# Editing a nanobody against Immunity protein 22

The starting design is a 122-residue nanobody, modelled against Immunity protein 22 from Chryseobacterium. The target sequence may represent one domain of that protein.

Target: MKAQSNETVIIHFNIIESIKANVSPEIISYWNDFERNTLLDNIFNTFYKYIPVVGDKLDLSFFYNGYRDIVKDFKTHSFLVTTRTLLLDNDSPELEDENYTNSINATWIIDLKPIYEKH

Starting nanobody: QVQLQESGGGLVQAGGSLRLSCAVSGSFSAILRLGWYRQAPGKQREFVASIIGYTITNYRDSVKGRFTISRDNAKNTVYLQMNSLKPEDTAVYYCNARILFVPGRPRIEHYWGQGTQVTVSS

Co-folded model of the target and the binder:
């Protein structure tokens, strides 16, 4: 028997390169990597049980470590959710065994765009 | 291209231990699920253990308490620590990965390793 369905939801955050951001691909890659996504998934999915929606403005001021700080890298603390995509996947029907039931895994892809306010 | 490479199989006496490794290489956005499956001669391939997303682990009932799945995110590697091995654990062990690709049309693709033999003698 598969575990409860709420244990199969994954949130993957994808920071989209923006012309205004003028941020190198390497910086984009760092903040989109597995370790950064592990922290964000835990905060939203596990602790708060909230899946961001299009139009949400996320304040990522908390998102730093002794090495890097997202606010310094992007020169903003505000990130807009521009798109969210749900991918559903079956655990594969070709893997039959007596204790296995069909399970549907859900992955939310949350696209983020840095926001820069005019002054 | 994504490739999975298992290692760590071998021959061991009942009660012994082995540690399997599966290294994931290639270009992708995320590894959504890593798991171990096994197939004994004349039997269907069966689920052993998985780690889903970043923290959620699941085990086949017959291996709970004896096997531990873990993941080294820096190396894109999953491990299966197998303790208190029994002759019934003899099988080819396969690594499986469910991988997310985001650029272009987001999609999930499934990959299998080639397998590693585990033989437990009485």
């Amino acid at each position: 028997m598969k575990a409860q369905s709420n244990e199969t939801v994954i949130i993957h955050f994808n920071i989209i390169e923006s012309i205004k951001a003028n941020v190198s691909p390497e910086i984009i890659s760092y903040w989109n990597d597995f370790e950064r996504n592990t922290l964000l998934d835990n905060i939203f999915n596990t602790f708060y049980k909230y899946i961001p929606v299009v139009g949400d403005k996320l304040d990522l001021s908390f998102f730093y470590n002794g090495y890097r700080d997202i606010v310094k890298d992007f020169k903003t603390h505000s990130f807009l959710v521009t798109t969210r995509t749900l991918l559903l996947d079956n655990d594969s029907p070709e893997l039959e065994d007596e204790n296995y039931t069909n399970s549907i895994n859900a992955t939310w892809i949350i696209d983020l765009k840095p926001i820069y306010e005019k002054h | 291209q994504v490739q999975l490479q298992e290692s760590g199989g071998g021959l061991v006496q009942a009660g012994g231990s082995l540690r399997l490794s599966c290294a994931v290489s290639g270009s992708f956005s995320a590894i959504l699920r890593l798991g171990w499956y096994r197939q004994a001669p004349g039997k269907q391939r069966e689920f052993v253990a998985s780690i889903i997303g970043y923290t959620i682990t699941n085990y086949r009932d017959s291996v709970k308490g004896r096997f531990t799945i873990s993941r080294d995110n820096a190396k894109n590697t999953v491990y299966l620590q197998m303790n208190s091995l029994k002759p019934e654990d003899t099988a080819v062990y396969y690594c499986n990965a469910r991988i997310l690709f985001v650029p272009g049309r987001p999609r999930i693709e499934h990959y299998w390793g080639q397998g590693t033999q585990v033989t437990v003698s009485s």

Residues are numbered sequentially along each chain, not by an antibody convention. All structures and effects of edits are computed predictions, not measurements.

The binder lies across a set of target strands, with L32 in CDR1 and L100, P106 and I108 in CDR3 covering target I10, H12, L87, T107 and I109. In CDR2, binder Y54 rests on the helical stretch from target F34 to D41. Binder R33 and R98 pair with target D91. The framework contributes too: its Y37, R45 and W112 surround target L95, and its R60 pairs with target D97.

Each candidate is made from the best design so far, called the parent, and compared with it.

## Y54F+I56S

Y54F+I56S, both in CDR2, is predicted to be neutral. Phenylalanine keeps the packing on target F34 and T38 but gives up N37 and D41. Binder I56 only grazes target T8, and serine finds no stable partner. The tyrosine hydroxyl appears dispensable in this pose, perhaps because the ring does the useful work. The starting design remains the parent.

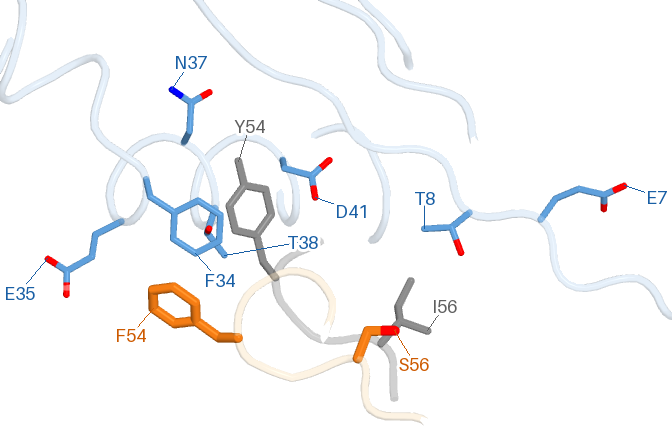
Y54F+I56S near target T8, F34, T38 and D41, with old side chains gray, new ones orange and target residues blue. Here and below, any dashes link polar atoms that lie close in one sampled model; the description keeps to bonds found in a majority of the models.

## N58K+R98K

N58K+R98K is predicted to bind better. In CDR3, arginine 98 pairs with target D91, whereas lysine forms salt bridges with both D89 and D91. An amine between two carboxylates plausibly suits this acidic loop. Binder position 58, in CDR2, is at the fringe of the interface with either side chain. The contacts point toward K98, although the edits are not tested separately here. Both pass into the new parent.

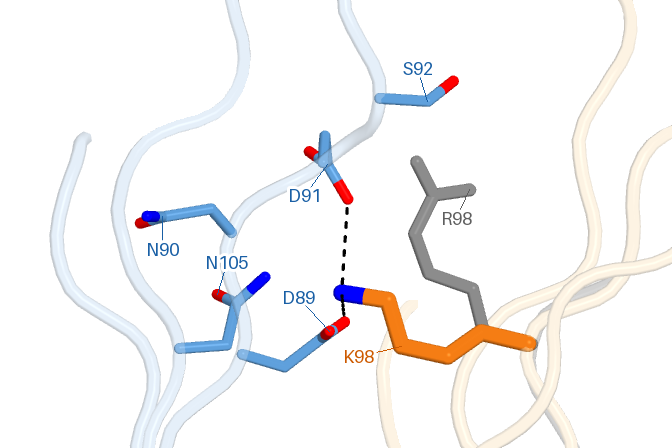
R98K beside target D89 and D91.

## I52N+H110F

With I52N+H110F, predicted binding is unchanged. Asparagine at CDR2 position 52 loses the packing on target T8. In CDR3, phenylalanine cannot make the histidine's hydrogen bond to target D89 and lies against D91 instead. Framework contacts with target L95 also drop away. The contacts do not explain why these losses cost so little. Neither edit is kept.

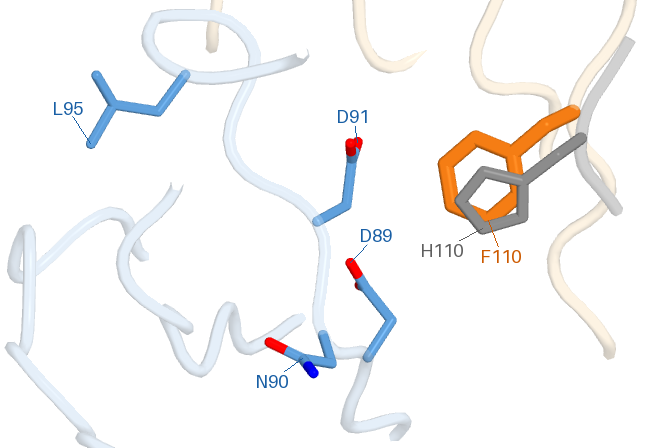
H110F near target D89, D91 and L95.

## Y54Q+V102S

Y54Q+V102S ranks worse, and the complex can no longer be modelled with confidence. In the parent, binder Y54 covers target I10 and the F34 helix, while V102 in CDR3 lies on target N14 and I109. Both replacements are smaller and more polar, so lost packing is a reasonable guess, but the blame cannot be divided. The parent stands.

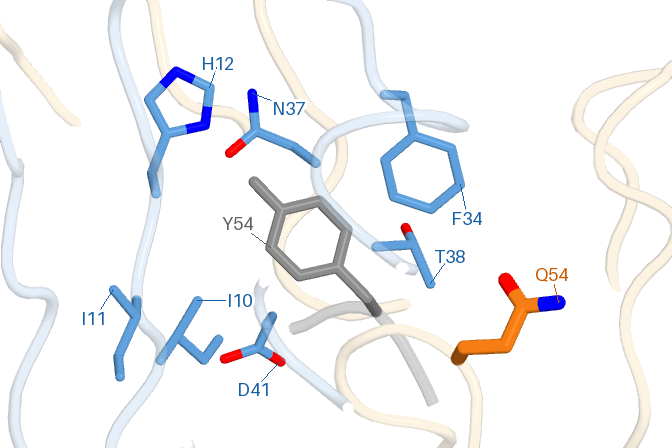
Y54Q among target I10, F34, T38 and D41.

## I56R+P106Y

I56R+P106Y is predicted to be beneficial. Where isoleucine only brushes target T8, arginine reaches from CDR2 to form a salt bridge with target D41 and a hydrogen bond to the backbone of V9. In CDR3, proline touches target I109, but tyrosine spreads over T85, L87 and I109 and hydrogen-bonds to N14 and D111. A ring with a polar tip seems well matched to this mixed strand surface.

The pose also shifts. Binder R33 trades target D91 for N105, binder Y37 moves from target L95 to P93, and binder I52 moves from target T8 to I10. Either edit could drive the gain, and both are carried forward.

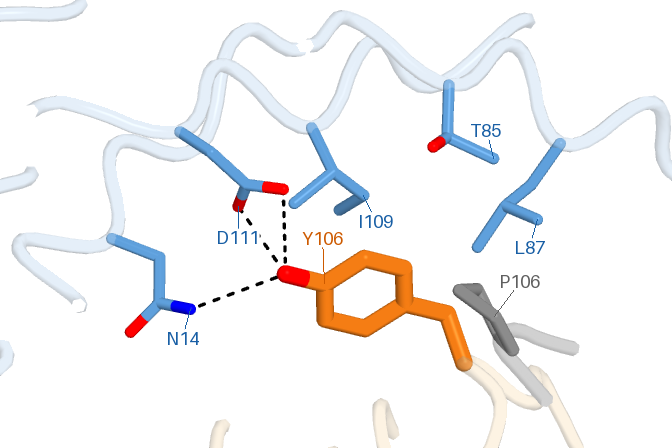
P106Y over target N14, T85, L87, I109 and D111.

## I52T+G53D

Predicted binding is reduced by I52T+G53D, two neighboring CDR2 edits. Threonine loosens the packing on target I10. Aspartate, replacing a glycine that sits near the helix, touches target T38 and brings a negative charge close to D41. Repulsion and poorer packing may both contribute, and framework contacts with target Y100 disappear as well. The candidate is dropped.

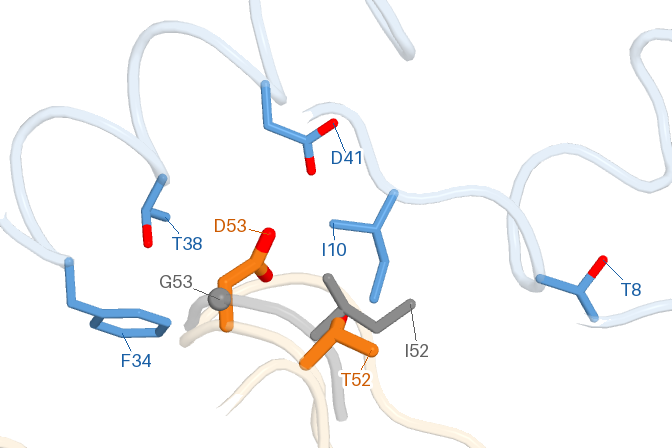
I52T+G53D near target I10, T38 and D41.

## K58N

K58N, which restores the original CDR2 residue, ranks better. Lysine hardly reaches target E7, whereas asparagine now hydrogen-bonds to target S103. Binder L32 also gains packing on target H12. This single edit shows that asparagine is preferred in the current background, probably because the shifted pose offers it a partner it lacked at the start. This candidate becomes the parent.

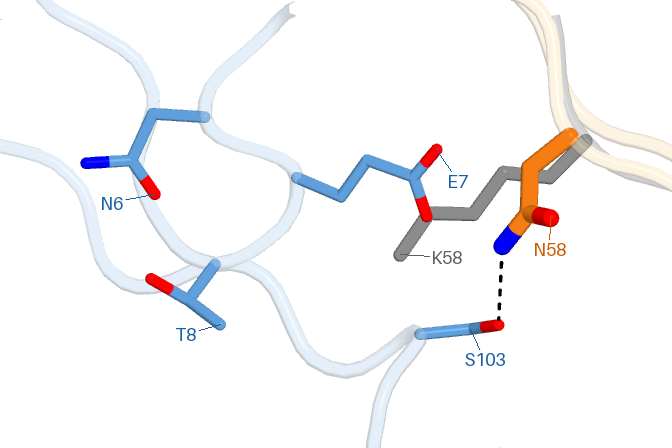
K58N near target E7 and S103.

## A30F+G53I

A30F+G53I is predicted to be strongly deleterious. Both edits replace tiny residues that make only glancing contact. Phenylalanine in CDR1 packs on target H12 and F34, and isoleucine in CDR2 on target T38 and D41, but binder L32 loses target H12 and T107. The added bulk may prop the binder away from the strands, so new contacts are not necessarily gains. The parent is retained.

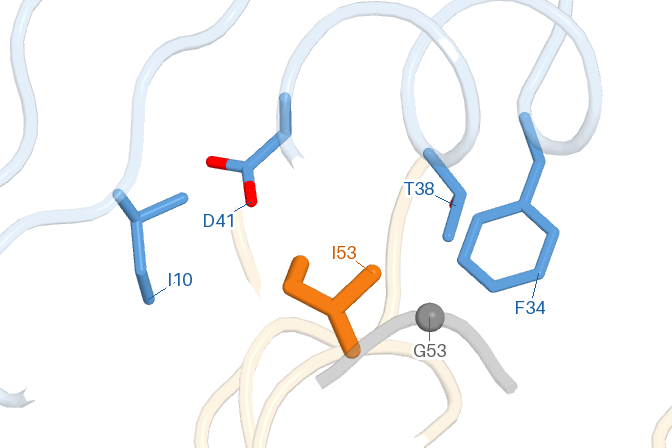
G53I beside target F34, T38 and D41.

## L32V+I52N

L32V+I52N is predicted to bind much worse. Leucine in CDR1 spans target I10, H12 and T107, while the shorter valine only skims I10 and T107. Asparagine 52 leaves target I10 for I104. The pose shifts, and binder R33 and Y37 lose their links to target E94. I52N was tolerated alongside H110F, but in an earlier pose. Here, removing both aliphatic partners of target I10 may be too much. Neither edit is kept.

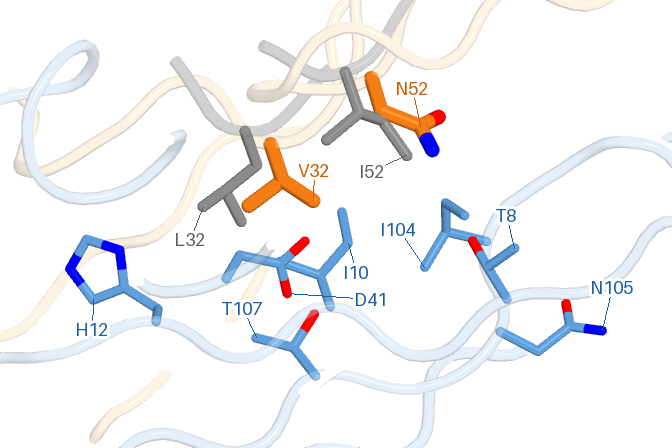
L32V+I52N around target I10, H12, I104 and T107.

## R56G+L100I

R56G+L100I ranks far worse and yields no reliable binding arrangement. Glycine removes the side chain that reaches target V9 and D41. In CDR3, isoleucine branches closer to the backbone than leucine and may fit less well on target H12 and I109. Losing the arginine is the larger chemical change, but its share is not isolated. The parent stays.

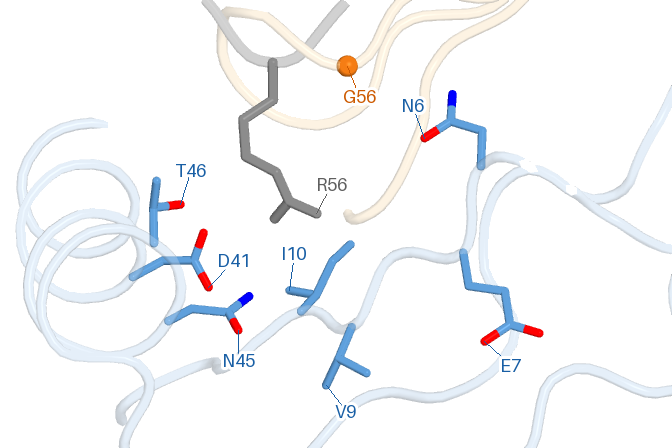
R56G near target V9 and D41.

## Y59N

Y59N leaves predicted binding essentially unchanged. This CDR2 tyrosine has only marginal contact with target Y100, and asparagine has no lasting contact at all. A large side chain can apparently be exchanged cheaply when it contributes so little interface. The edit is not adopted.

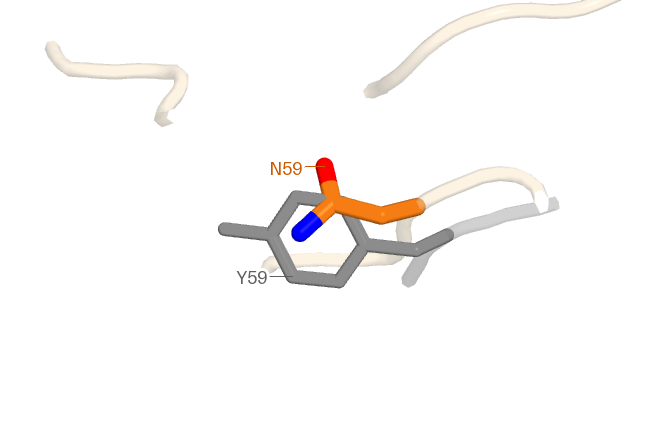
Y59N, with no target residue close enough to be drawn.

## Y54K

Y54K is predicted to be deleterious. In the current pose, binder Y54 packs on target F34 and E35 and hydrogen-bonds to E35. Lysine makes a salt bridge with E35 but gives up the packing, and binder R33 and H110 lose contacts with target N105 and P93, respectively. An exposed ion pair competes with water and may not repay the loss of an aromatic surface, a reading consistent with the earlier tolerance of phenylalanine. Tyrosine stays.

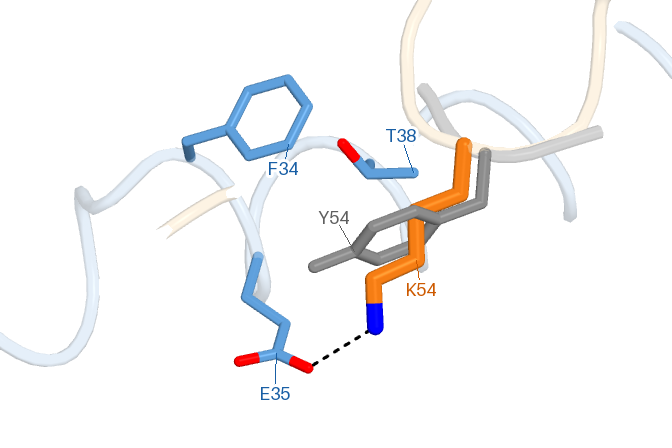
Y54K beside target F34, E35 and T38.

## R56D+K98R

Predicted binding is sharply reduced by R56D+K98R. Aspartate loses the links to target V9 and D41 and carries the same charge as D41. Arginine 98 pairs with target D89 and D91, but its backbone hydrogen bond goes to target N90, where lysine's goes to N105. The pose slides toward the starting contacts with target L95 and T8. Since R98 remains well connected, the charge reversal is the likelier cause, though this is unproven. Both edits are discarded.

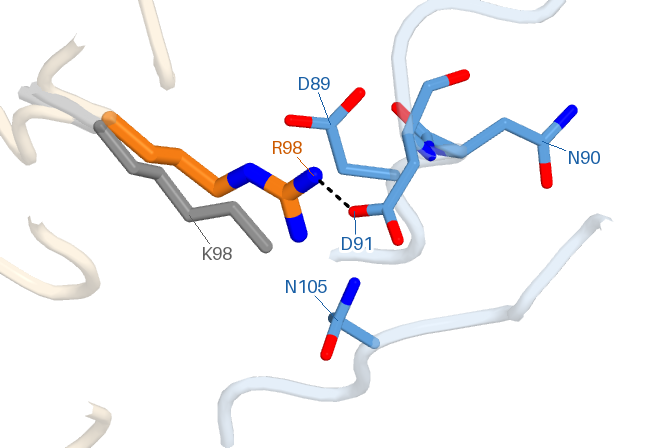
K98R among target D89, N90, D91 and N105.

## L32I+R56K

L32I+R56K, despite looking conservative, ranks far worse. Isoleucine keeps target I10 but loses H12 and T107. Lysine packs on target T8 and reproduces neither of arginine's polar contacts. The pose again drifts, with binder R33 returning to target D91 and binder Y37 to target L95. Charge alone may be insufficient at position 56, where arginine's longer, forked end can serve two partners, but L32I could also be responsible. The parent is unchanged.

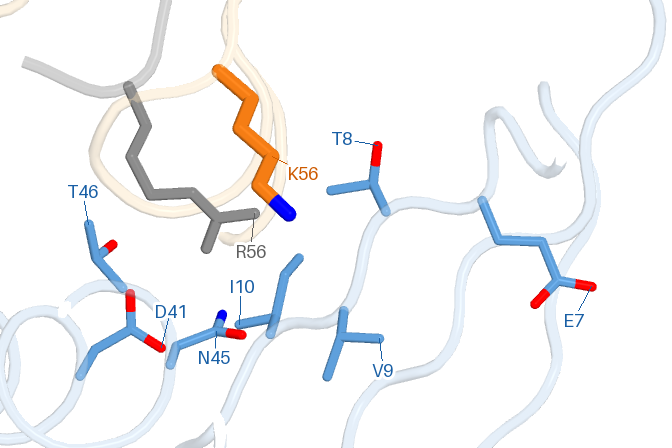
R56K near target T8, V9 and D41.

## V102L+I108T

V102L+I108T, both in CDR3, improves predicted binding. Valine has no consistent target contact in this parent, and the longer leucine reaches target N14. Threonine 108 largely gives up the packing on target L87. Nearby, binder K98 gains a hydrogen bond to target T107, and binder Y106 adds packing on target D111. The loop may settle better as a whole, although neither edit can be credited alone. Both enter the new parent.

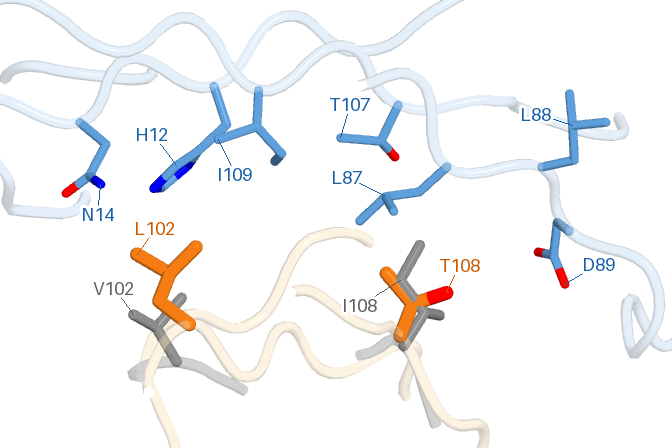
V102L+I108T near target N14, L87, T107 and I109.

## L32D+Y54L

L32D+Y54L is predicted to bind worse. Aspartate still touches target I10 and hydrogen-bonds to T107, but it loses H12 and puts a charge beside a nonpolar residue. Leucine 54 touches target T38 in place of F34 and E35. Both changes plausibly weaken packing, and binder K98 also loses its bond to target T107. The candidate is set aside.

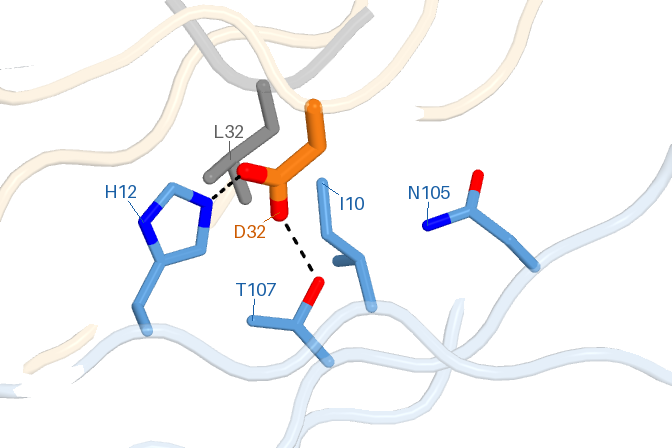
L32D near target I10, H12 and T107.

## I52M+R56Y

I52M+R56Y is predicted to be highly deleterious. Methionine keeps target I10 and adds T8. Tyrosine hydrogen-bonds to target T46 but loses V9 and D41, while binder R60 and D61 come away from target Y100. With the packing at position 52 preserved, the missing arginine is the more plausible explanation. Neither edit is carried forward.

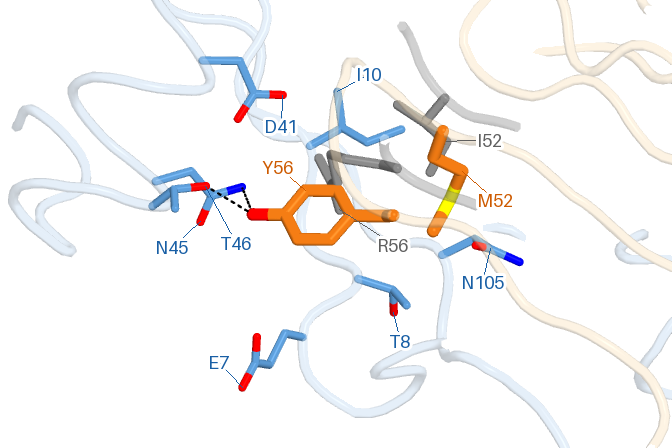
I52M+R56Y near target T8, I10, D41 and T46.

## The resulting design

The best design is the V102L+I108T candidate, which differs from the start by I56R+R98K+V102L+P106Y+I108T. It ranks far better than the starting design, and its interface is predicted with confidence.

Final nanobody: QVQLQESGGGLVQAGGSLRLSCAVSGSFSAILRLGWYRQAPGKQREFVASIIGYTRTNYRDSVKGRFTISRDNAKNTVYLQMNSLKPEDTAVYYCNAKILFLPGRYRTEHYWGQGTQVTVSS

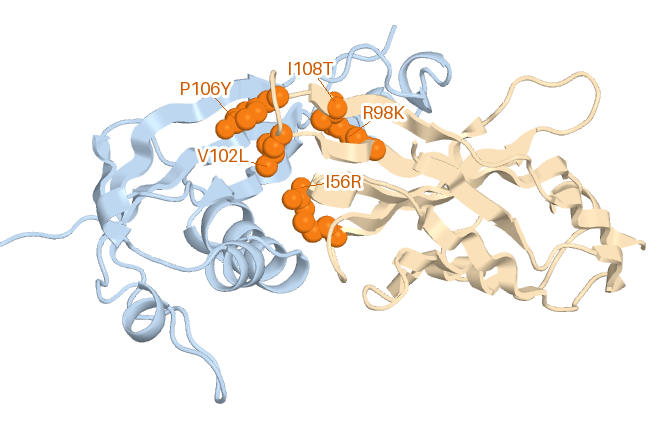
The whole final complex, with the target pale blue, the binder pale orange and side chains that differ from the start as orange spheres.

## What this target wants from a binder

On the strands, the predictions favor aliphatic packing: binder L32 and I52 around target I10, binder L100 on target H12 and I109, and binder L102 on target N14. Tyrosine at binder position 106 suits the mixed surface from target L87 to D111.

At the helix, they favor an aromatic ring at binder position 54 against target F34, and arginine at 56 linking target D41 with the V9 backbone. Every candidate that replaces R56 ranks far worse, although each carries a second edit.

Along the acidic stretch, the favored design places binder K98 and H110 at target D89, with binder R33, R45 and R60 at target E94, E96 and D97, respectively. These last three pairs are modelled but untested by edits. Asparagine is preferred over lysine at binder position 58, while 59 appears tolerant.

The predictions argue against adding bulk at binder positions 30 and 53 together, placing negative charge near target D41, shortening or reshaping binder L32, and trading the ring at 54 for a salt bridge. Most of this evidence comes from paired edits, so it is firmer for the combinations than for any one residue.